# Side-chain changes in a minibinder against a LysR substrate-binding domain

Target, a LysR substrate-binding domain-containing protein from an unclassified Pseudoflavonifractor: MDELDPEVYEFHPIYRDKLVLVYRNTQEGIPAEECVSLSQLSQLPFVLMSDESVLHNLCVRQFHRENFHPSVIYTAARHRYLLSLVNSGLGVTILPKALVNTDLFPDLCCKDLSGDMESLIGVVRLKHAHLSAGAEHLYEFFAQQGILTQEP

Starting 64-residue binder: MKLSFEEKLKKYSKNAKLWVALAFEYKDKKEFSAVIPLKDKGYEKFSDKELKKLLKEVIEELYQ

In silico complex, binder last:
């Protein structure tokens, strides 16, 4: 639960992503709504990333905030393996939408989750440091990726 | 292994001046969870292809 000191660092948002429910297109028990709440998902089996992953901690913290206690039936050490488990129909998961690879796993579907949780990626620099031409180019590129790259 | 977000930034500051950071935002509160230093080429600029590839790799790494 850390903040950046604004006297030392600059943070520029690049990318804001919503959390989605990820499931195989044949999964039973998926609510009909386009946006679902965690309380509607209590009877679904969940698969998560292992507890060493930021994605595991994201899910567990959100579950705690919502007093939601799903059946977590498996954890995966790798993201692609997590998606393959969901694609097999073993269970559902929650991810930032950018991590759902439907090119590799075309049977995966998503629904938006209700709530105020979003993932946020941004570029950070030292506020007063001199940047090389290469570093400045990187900074400008990432800063330009903001909201414009997230509106497909 | 339990470095704070700011301690991670300080650890990499001598070798990098740019980072990409992941935060999770709930009700307007940010919690920073991961940080990756960005490697630059000194005075060389990156091509558009290199930048797009780097962005994809960084996003995937941040979420590990």
């Amino acid at each position: 639960m850390d903040e950046l000191d604004p006297e030392v660092y600059e943070f520029h948002p690049i990318y804001r992503d919503k959390l989605v429910l990820v499931y195989r297109n044949t999964q039973e028990g998926i609510p009909a709504e386009e946006c679902v709440s965690l309380s509607q998902l209590s009877q679904l089996p969940f698969v998560l990333m292992s507890d060493e992953s930021v994605l595991h901690n994201l899910c567990v913290r959100q579950f705690h905030r919502e007093n939601f206690h799903p059946s977590v039936i498996y954890t995966a050490a790798r993201h692609r393996y997590l998606l393959s488990l969901v694609n097999s129909g073993l269970g559902v998961t929650i991810l930032p939408k950018a991590l759902v690879n439907t090119d590799l796993f075309p049977d995966l579907c998503c629904k938006d989750l209700s709530g105020d949780m979003e993932s946020l990626i941004g570029v950070v620099r030292l506020k007063h440091a001199h940047l090389s031409a290469g570093a400045e180019h990187l900074y400008e590129f990432f800063a330009q990726q903001g909201i414009l790259t997230q509106e497909p | 292994m339990k470095l704070s977000f700011e301690e991670k930034l300080k650890k990499y500051s001598k070798n990098a001046k740019l980072w990409v950071a992941l935060a999770f935002e709930y009700k307007d509160k940010k919690e920073f969870s991961a940080v990756i230093p960005l490697k630059d080429k000194g005075y060389e600029k990156f091509s558009d292809k290199e930048l797009k590839k780097l962005l994809k790799e960084v996003i995937e790494e941040l979420y590990q």

The binder's first strand paired with the target strand spanning E118 to V124. Its first helix lay against target L4 and Y9, and its second covered target I121, L138, F141 and F142.

All structures and outcomes here were computed, not measured in an assay. Each variant was made from, and compared with, the best design so far, called the template. Changes always refer to the binder.

## 1. E6S and F32K

Binder E6 touched target Y9 near the like-charged D5, while binder F32 rested on target E3, L4 and F11. For this variant, predicted binding was about the same. Neither new residue held a steady contact, suggesting that the old contacts were dispensable or that losses and gains cancelled.

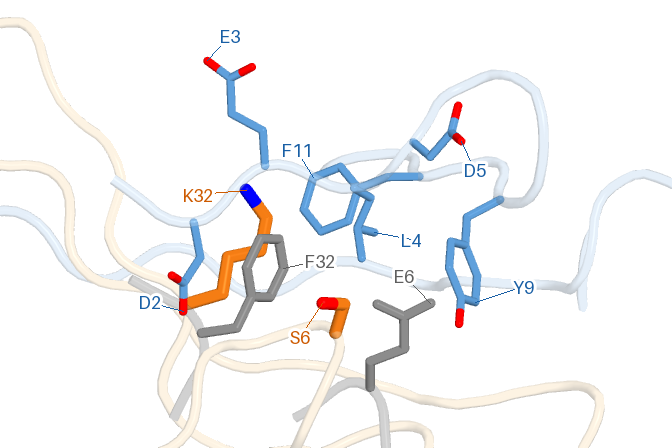
E6S and F32K near target L4, D5, Y9 and F11, with old side chains gray, new ones orange and target residues blue. In every panel, a dashed line is a polar contact in that particular model; some don't hold up in repeat predictions, and the text doesn't count them.

## 2. K17G

Binder K17 touched target L131 and hydrogen-bonded to the backbone of target H130. On balance, K17G left predicted binding unaffected. Glycine only grazed the target, so the lysine side chain probably contributed little.

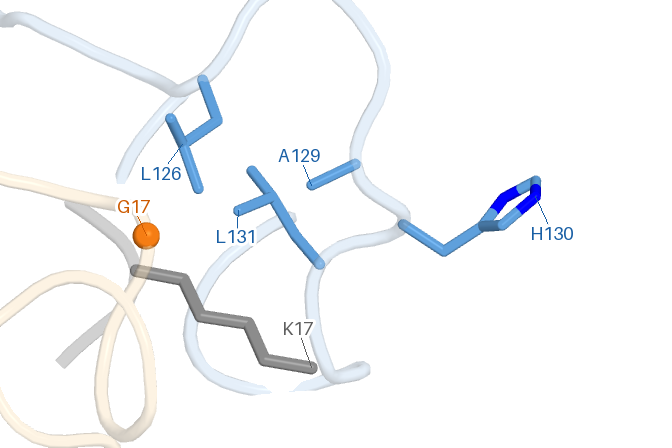
K17G beside target H130 and L131.

## 3. F24K

Binder F24 lay against target L58, M117 and S119. Versus the template, F24K was predicted to bind about equally well. Lysine still reached target L58 and formed a salt bridge with target D116, which may have compensated for the lost ring.

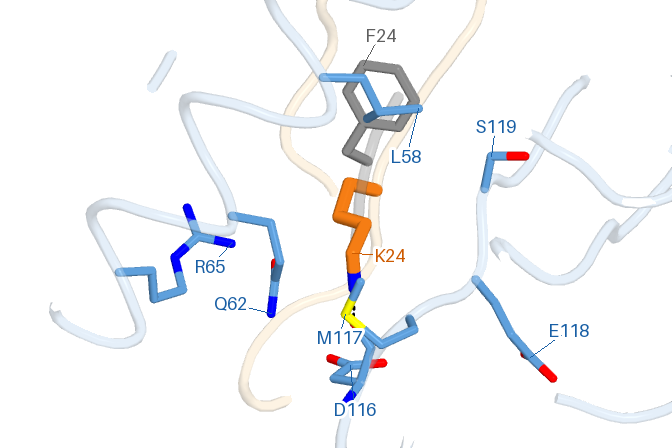
F24K among target L58, D116, M117 and S119.

## 4. L18K

Binder L18 nestled among target R125, L131, A135, L138 and Y139. The sequence containing L18K was predicted to bind more loosely. Of those partners, lysine kept only R125 and A135. A positive charge probably suited this largely hydrophobic patch poorly, especially beside an arginine.

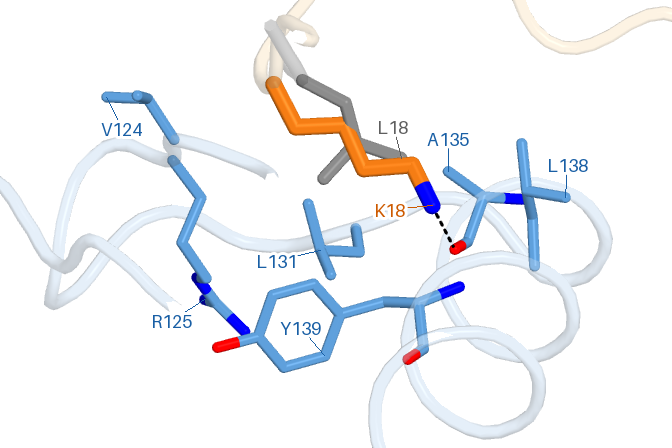
L18K among target R125, L131, L138 and Y139.

## 5. A23K and F32Y

Binder A23 shared a backbone hydrogen bond with target L120, and binder F32 touched target E3, L4 and F11. When both changes were introduced, predicted binding improved, and this variant became the template.

Binder K23 kept the backbone bond and also leaned on target L120, as lysine's long hydrocarbon stem allows. Binder Y32 touched target D2 and F11 and hydrogen-bonded to target E3. Either change could explain the gain, since neither was tried alone.

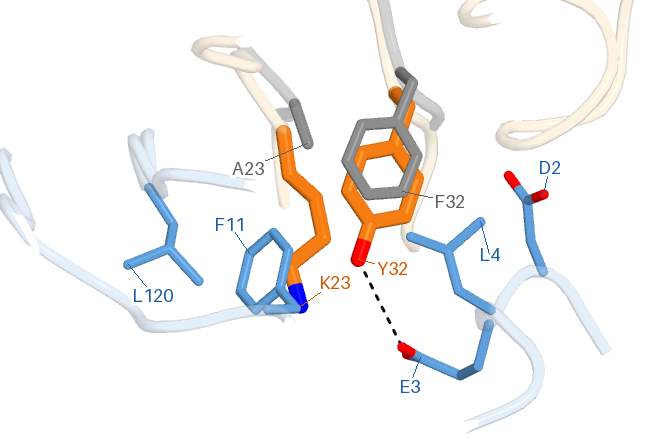
A23K and F32Y with target D2, E3, F11 and L120.

## 6. F24L

In the new template, binder F24 contacted target L19, L55, L58 and S119. For the F24L variant, the modelled interface was weaker. Leucine lost target L55 but added target C59, Q62 and M117. Hydrophobicity alone was apparently insufficient, perhaps because leucine offered neither the ring's shape nor lysine's salt bridge.

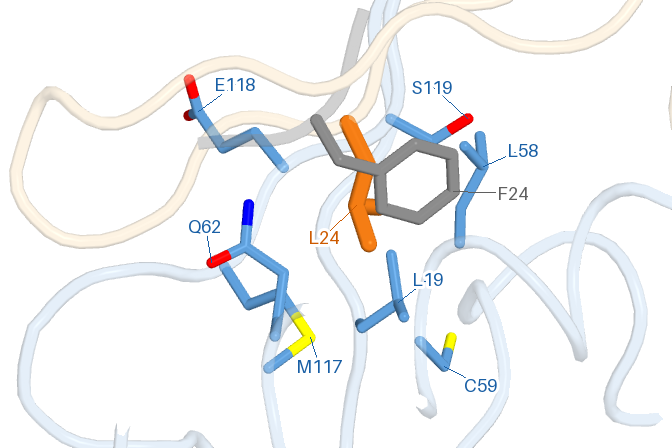
F24L among target L19, L58, C59 and Q62.

## 7. E25Q

Binder E25 formed a salt bridge with target R16 and a backbone hydrogen bond with the like-charged target E118. The net result of E25Q was little change in predicted binding. Glutamine kept only the backbone bond, so removing the charge may have removed attraction and repulsion together.

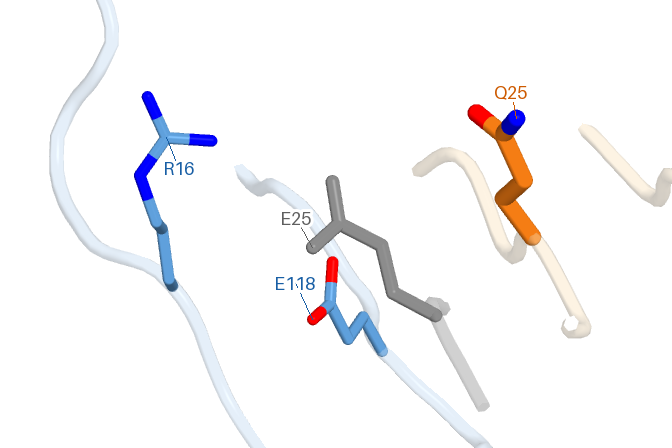
E25Q beside target R16 and E118.

## 8. K52E

Binder K52, on the second helix, rested on target F141. Against the template, K52E was computed to bind about as well. Glutamate kept that contact, which probably depended on the side chain's carbon stem more than its charge.

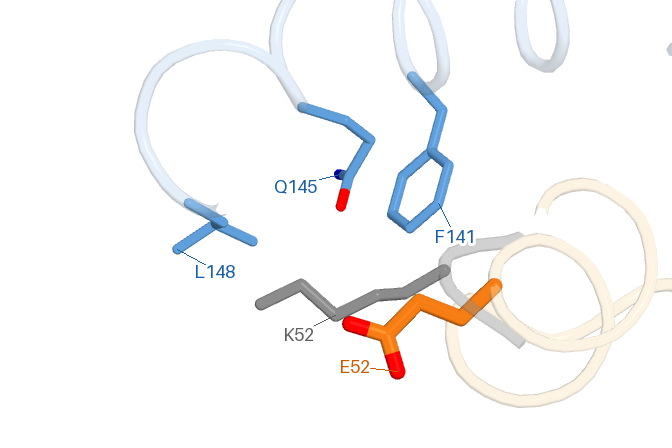
K52E near target F141, Q145 and L148.

## 9. E25K

This change reversed the charge of binder E25, next to target R16 and E118. The sequence containing E25K bound with roughly unchanged predicted tightness. The backbone bond survived and the salt bridge disappeared. New contacts, including binder Y26 with target R65 and binder K27 with target D116, may have offset the loss.

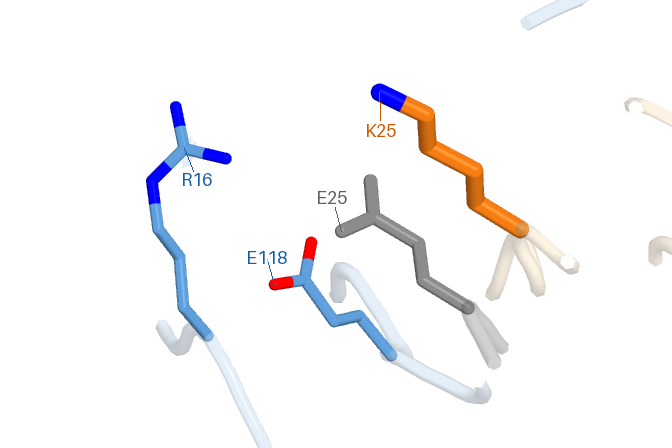
E25K beside target R16 and E118.

## 10. L18Q and D40N

Binder L18 now touched target R125 and Y139, while binder D40, in a loop, paired its backbone with target S132. With both changes introduced, predicted binding held steady. Binder N40 kept the backbone bond, binder Q18 kept target R125, and both reached target L131. Neutral glutamine may be easier to accommodate than lysine, although the different template and second change blur that comparison.

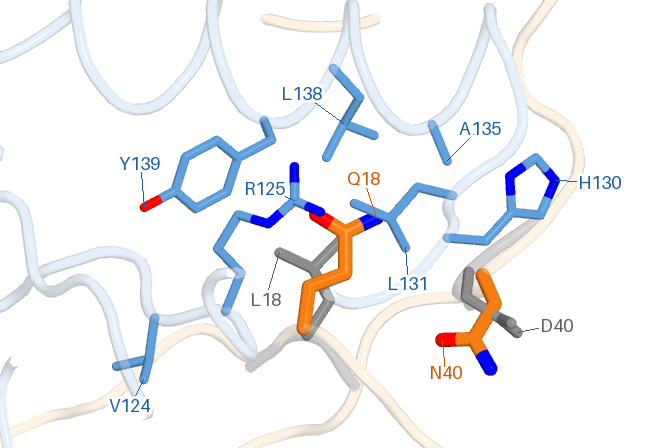
L18Q and D40N near target R125, L131 and Y139.

## 11. Y32H and I59M

Binder Y32 contacted target D2, E3 and F11, and binder I59 sat against target Y15 and I121. For this variant, the interface was predicted to be about as strong. Methionine kept isoleucine's partners, while histidine merely brushed target V54. This hints that the tyrosine's contacts were not essential, unless methionine compensated.

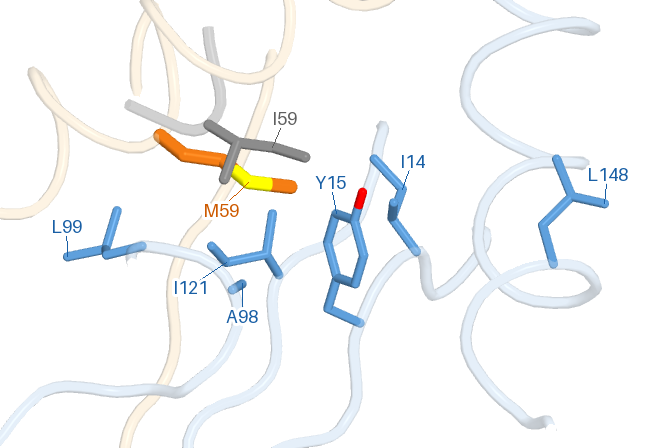
I59M near target Y15 and I121.

## 12. A21E and L38G

Binder A21 paired its backbone with target G122, and binder L38, in a loop, touched target F142. The outcome was far poorer predicted binding. The binder could not be placed reliably, so no new contacts could be read. Glutamate may have crowded the strand pairing, or glycine may have removed hydrophobic support and loosened the loop. The effects could not be separated.

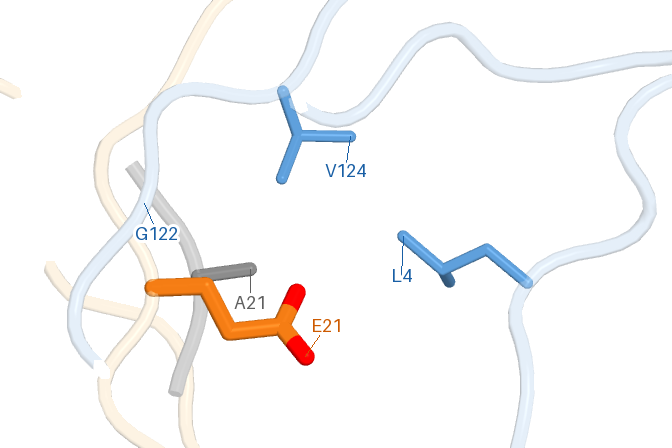
A21E with target L4, G122 and V124.

## 13. K30T

Binder K30, on the second strand, had touched target F11 and L120 in the starting design but had no steady contact in the template. Versus that template, K30T was predicted to bind better, and it was carried forward with A23K and F32Y.

Threonine made no lasting contact either. Elsewhere, binder Y26 shifted from target Q62 and E66 to target R65 and D116. The contacts do not clearly explain the gain, though threonine's preference for strands might have helped.

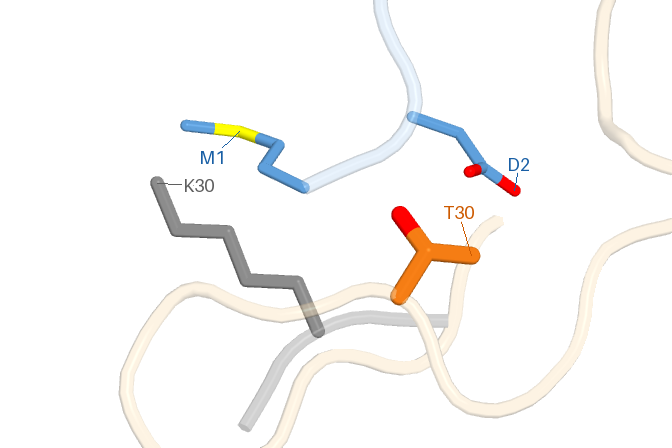
K30T with target M1 and D2.

## 14. F24R

Binder F24 lay against target L55, L58 and S119. The sequence containing F24R was expected to bind more loosely. Arginine hydrogen-bonded to target Q62 and S119 and to nearby target backbone, but lost target L55 and approached the like-charged target R65. Binder E25 also lost its backbone bond to target E118. The earlier lysine had lost that bond too, but had a salt bridge that may have compensated.

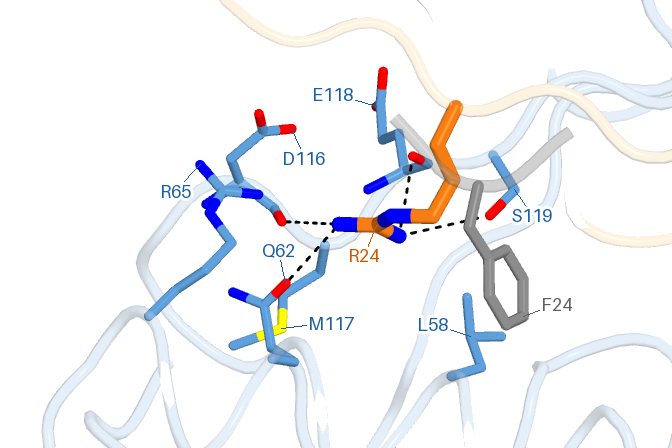
F24R among target L58, Q62, R65 and S119.

## 15. E25K

In the template carrying K30T, binder E25 still bridged to target R16 and paired with target E118. When E25K was introduced here, predicted binding declined. The salt bridge again vanished and the backbone bond remained, but this time binder Y26 lost target R65 and D116. Its contact with target R65 had been a gain in variant 9, so the cost of charge reversal may depend on how neighbours adjust.

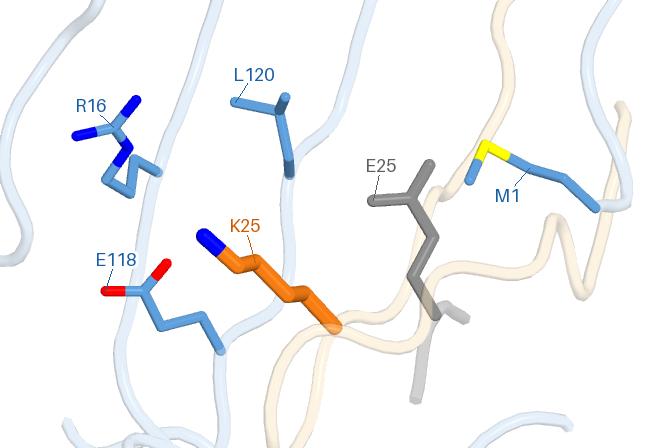
E25K near target R16, E118 and L120.

## 16. A21V

Binder A21 sat within the paired strand, hydrogen-bonded to the backbone of target G122. For the A21V variant, predicted binding was worse. Valine kept that bond and added contacts with target F11 and V124. Its bulk may have strained the pairing, which would also fit the variant containing A21E.

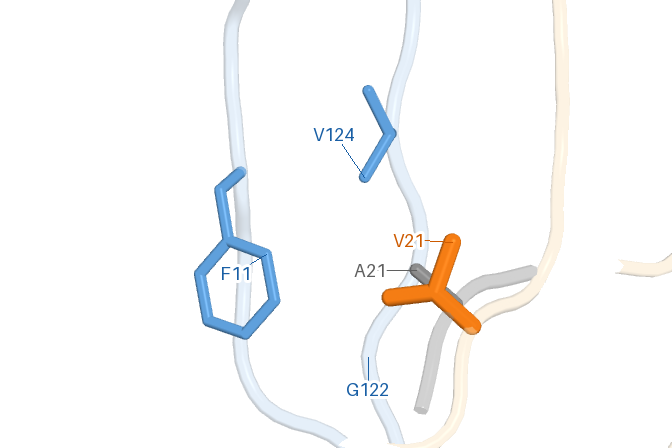
A21V beside target F11, G122 and V124.

## 17. K2A and F24R

Binder K2, near the chain's start, had no steady partner, while binder F24 touched target L55, L58 and S119. Together, the changes gave poorer predicted binding. Alanine made no steady contact, and arginine again hydrogen-bonded to target Q62 while losing target L55. Since F24R alone had also fared worse, it was the likelier cause.

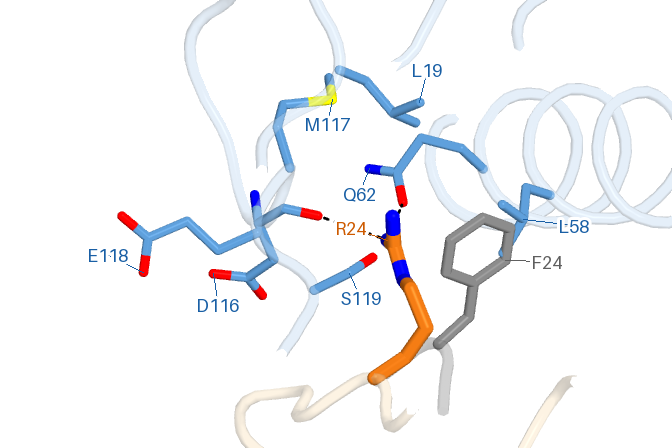
F24R near target L58, Q62, D116 and S119.

## The resulting design

The best design overall carried A23K, K30T and F32Y: MKLSFEEKLKKYSKNAKLWVALKFEYKDKTEYSAVIPLKDKGYEKFSDKELKKLLKEVIEELYQ

It was predicted to bind better than the starting design, with a confidently modelled interface.

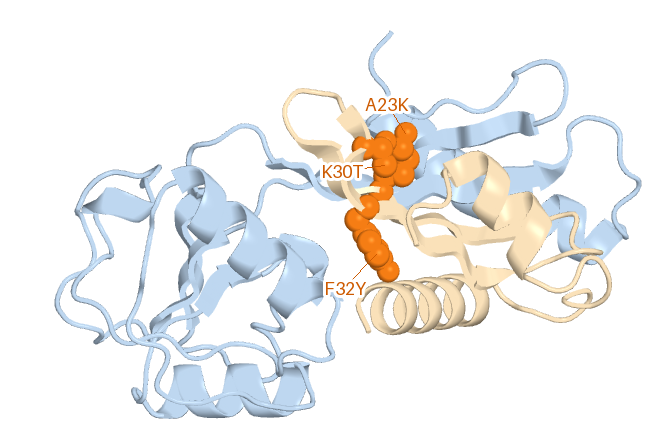
The final complex, with the target pale blue, the binder pale orange and the A23K, K30T and F32Y side chains as orange spheres.

## What this target wants

The predictions favored a binder strand, roughly positions 19 to 25, paired along target E118 to V124. Binder W19, L51, L54, L55 and Y63 supplied hydrophobic contacts, though none was varied.

In and beside that binder strand, the predictions favored a small alanine at 21, phenylalanine at 24, an uncharged residue such as leucine at 18, and glutamate at 25 facing target R16. They also favored threonine at binder position 30, and lysine at 23 together with tyrosine at 32, although that tyrosine touched only target V54 in the final model. Binder positions 17 and 52 tolerated the changes tried, as did 6, 40 and 59 within paired changes.

The changes to avoid, on these predictions, were added bulk at binder position 21, the A21E and L38G combination, lysine at 18, and leucine or arginine at 24. Lysine at 25 was tolerated in one template and harmful in the next, so it is safer avoided too.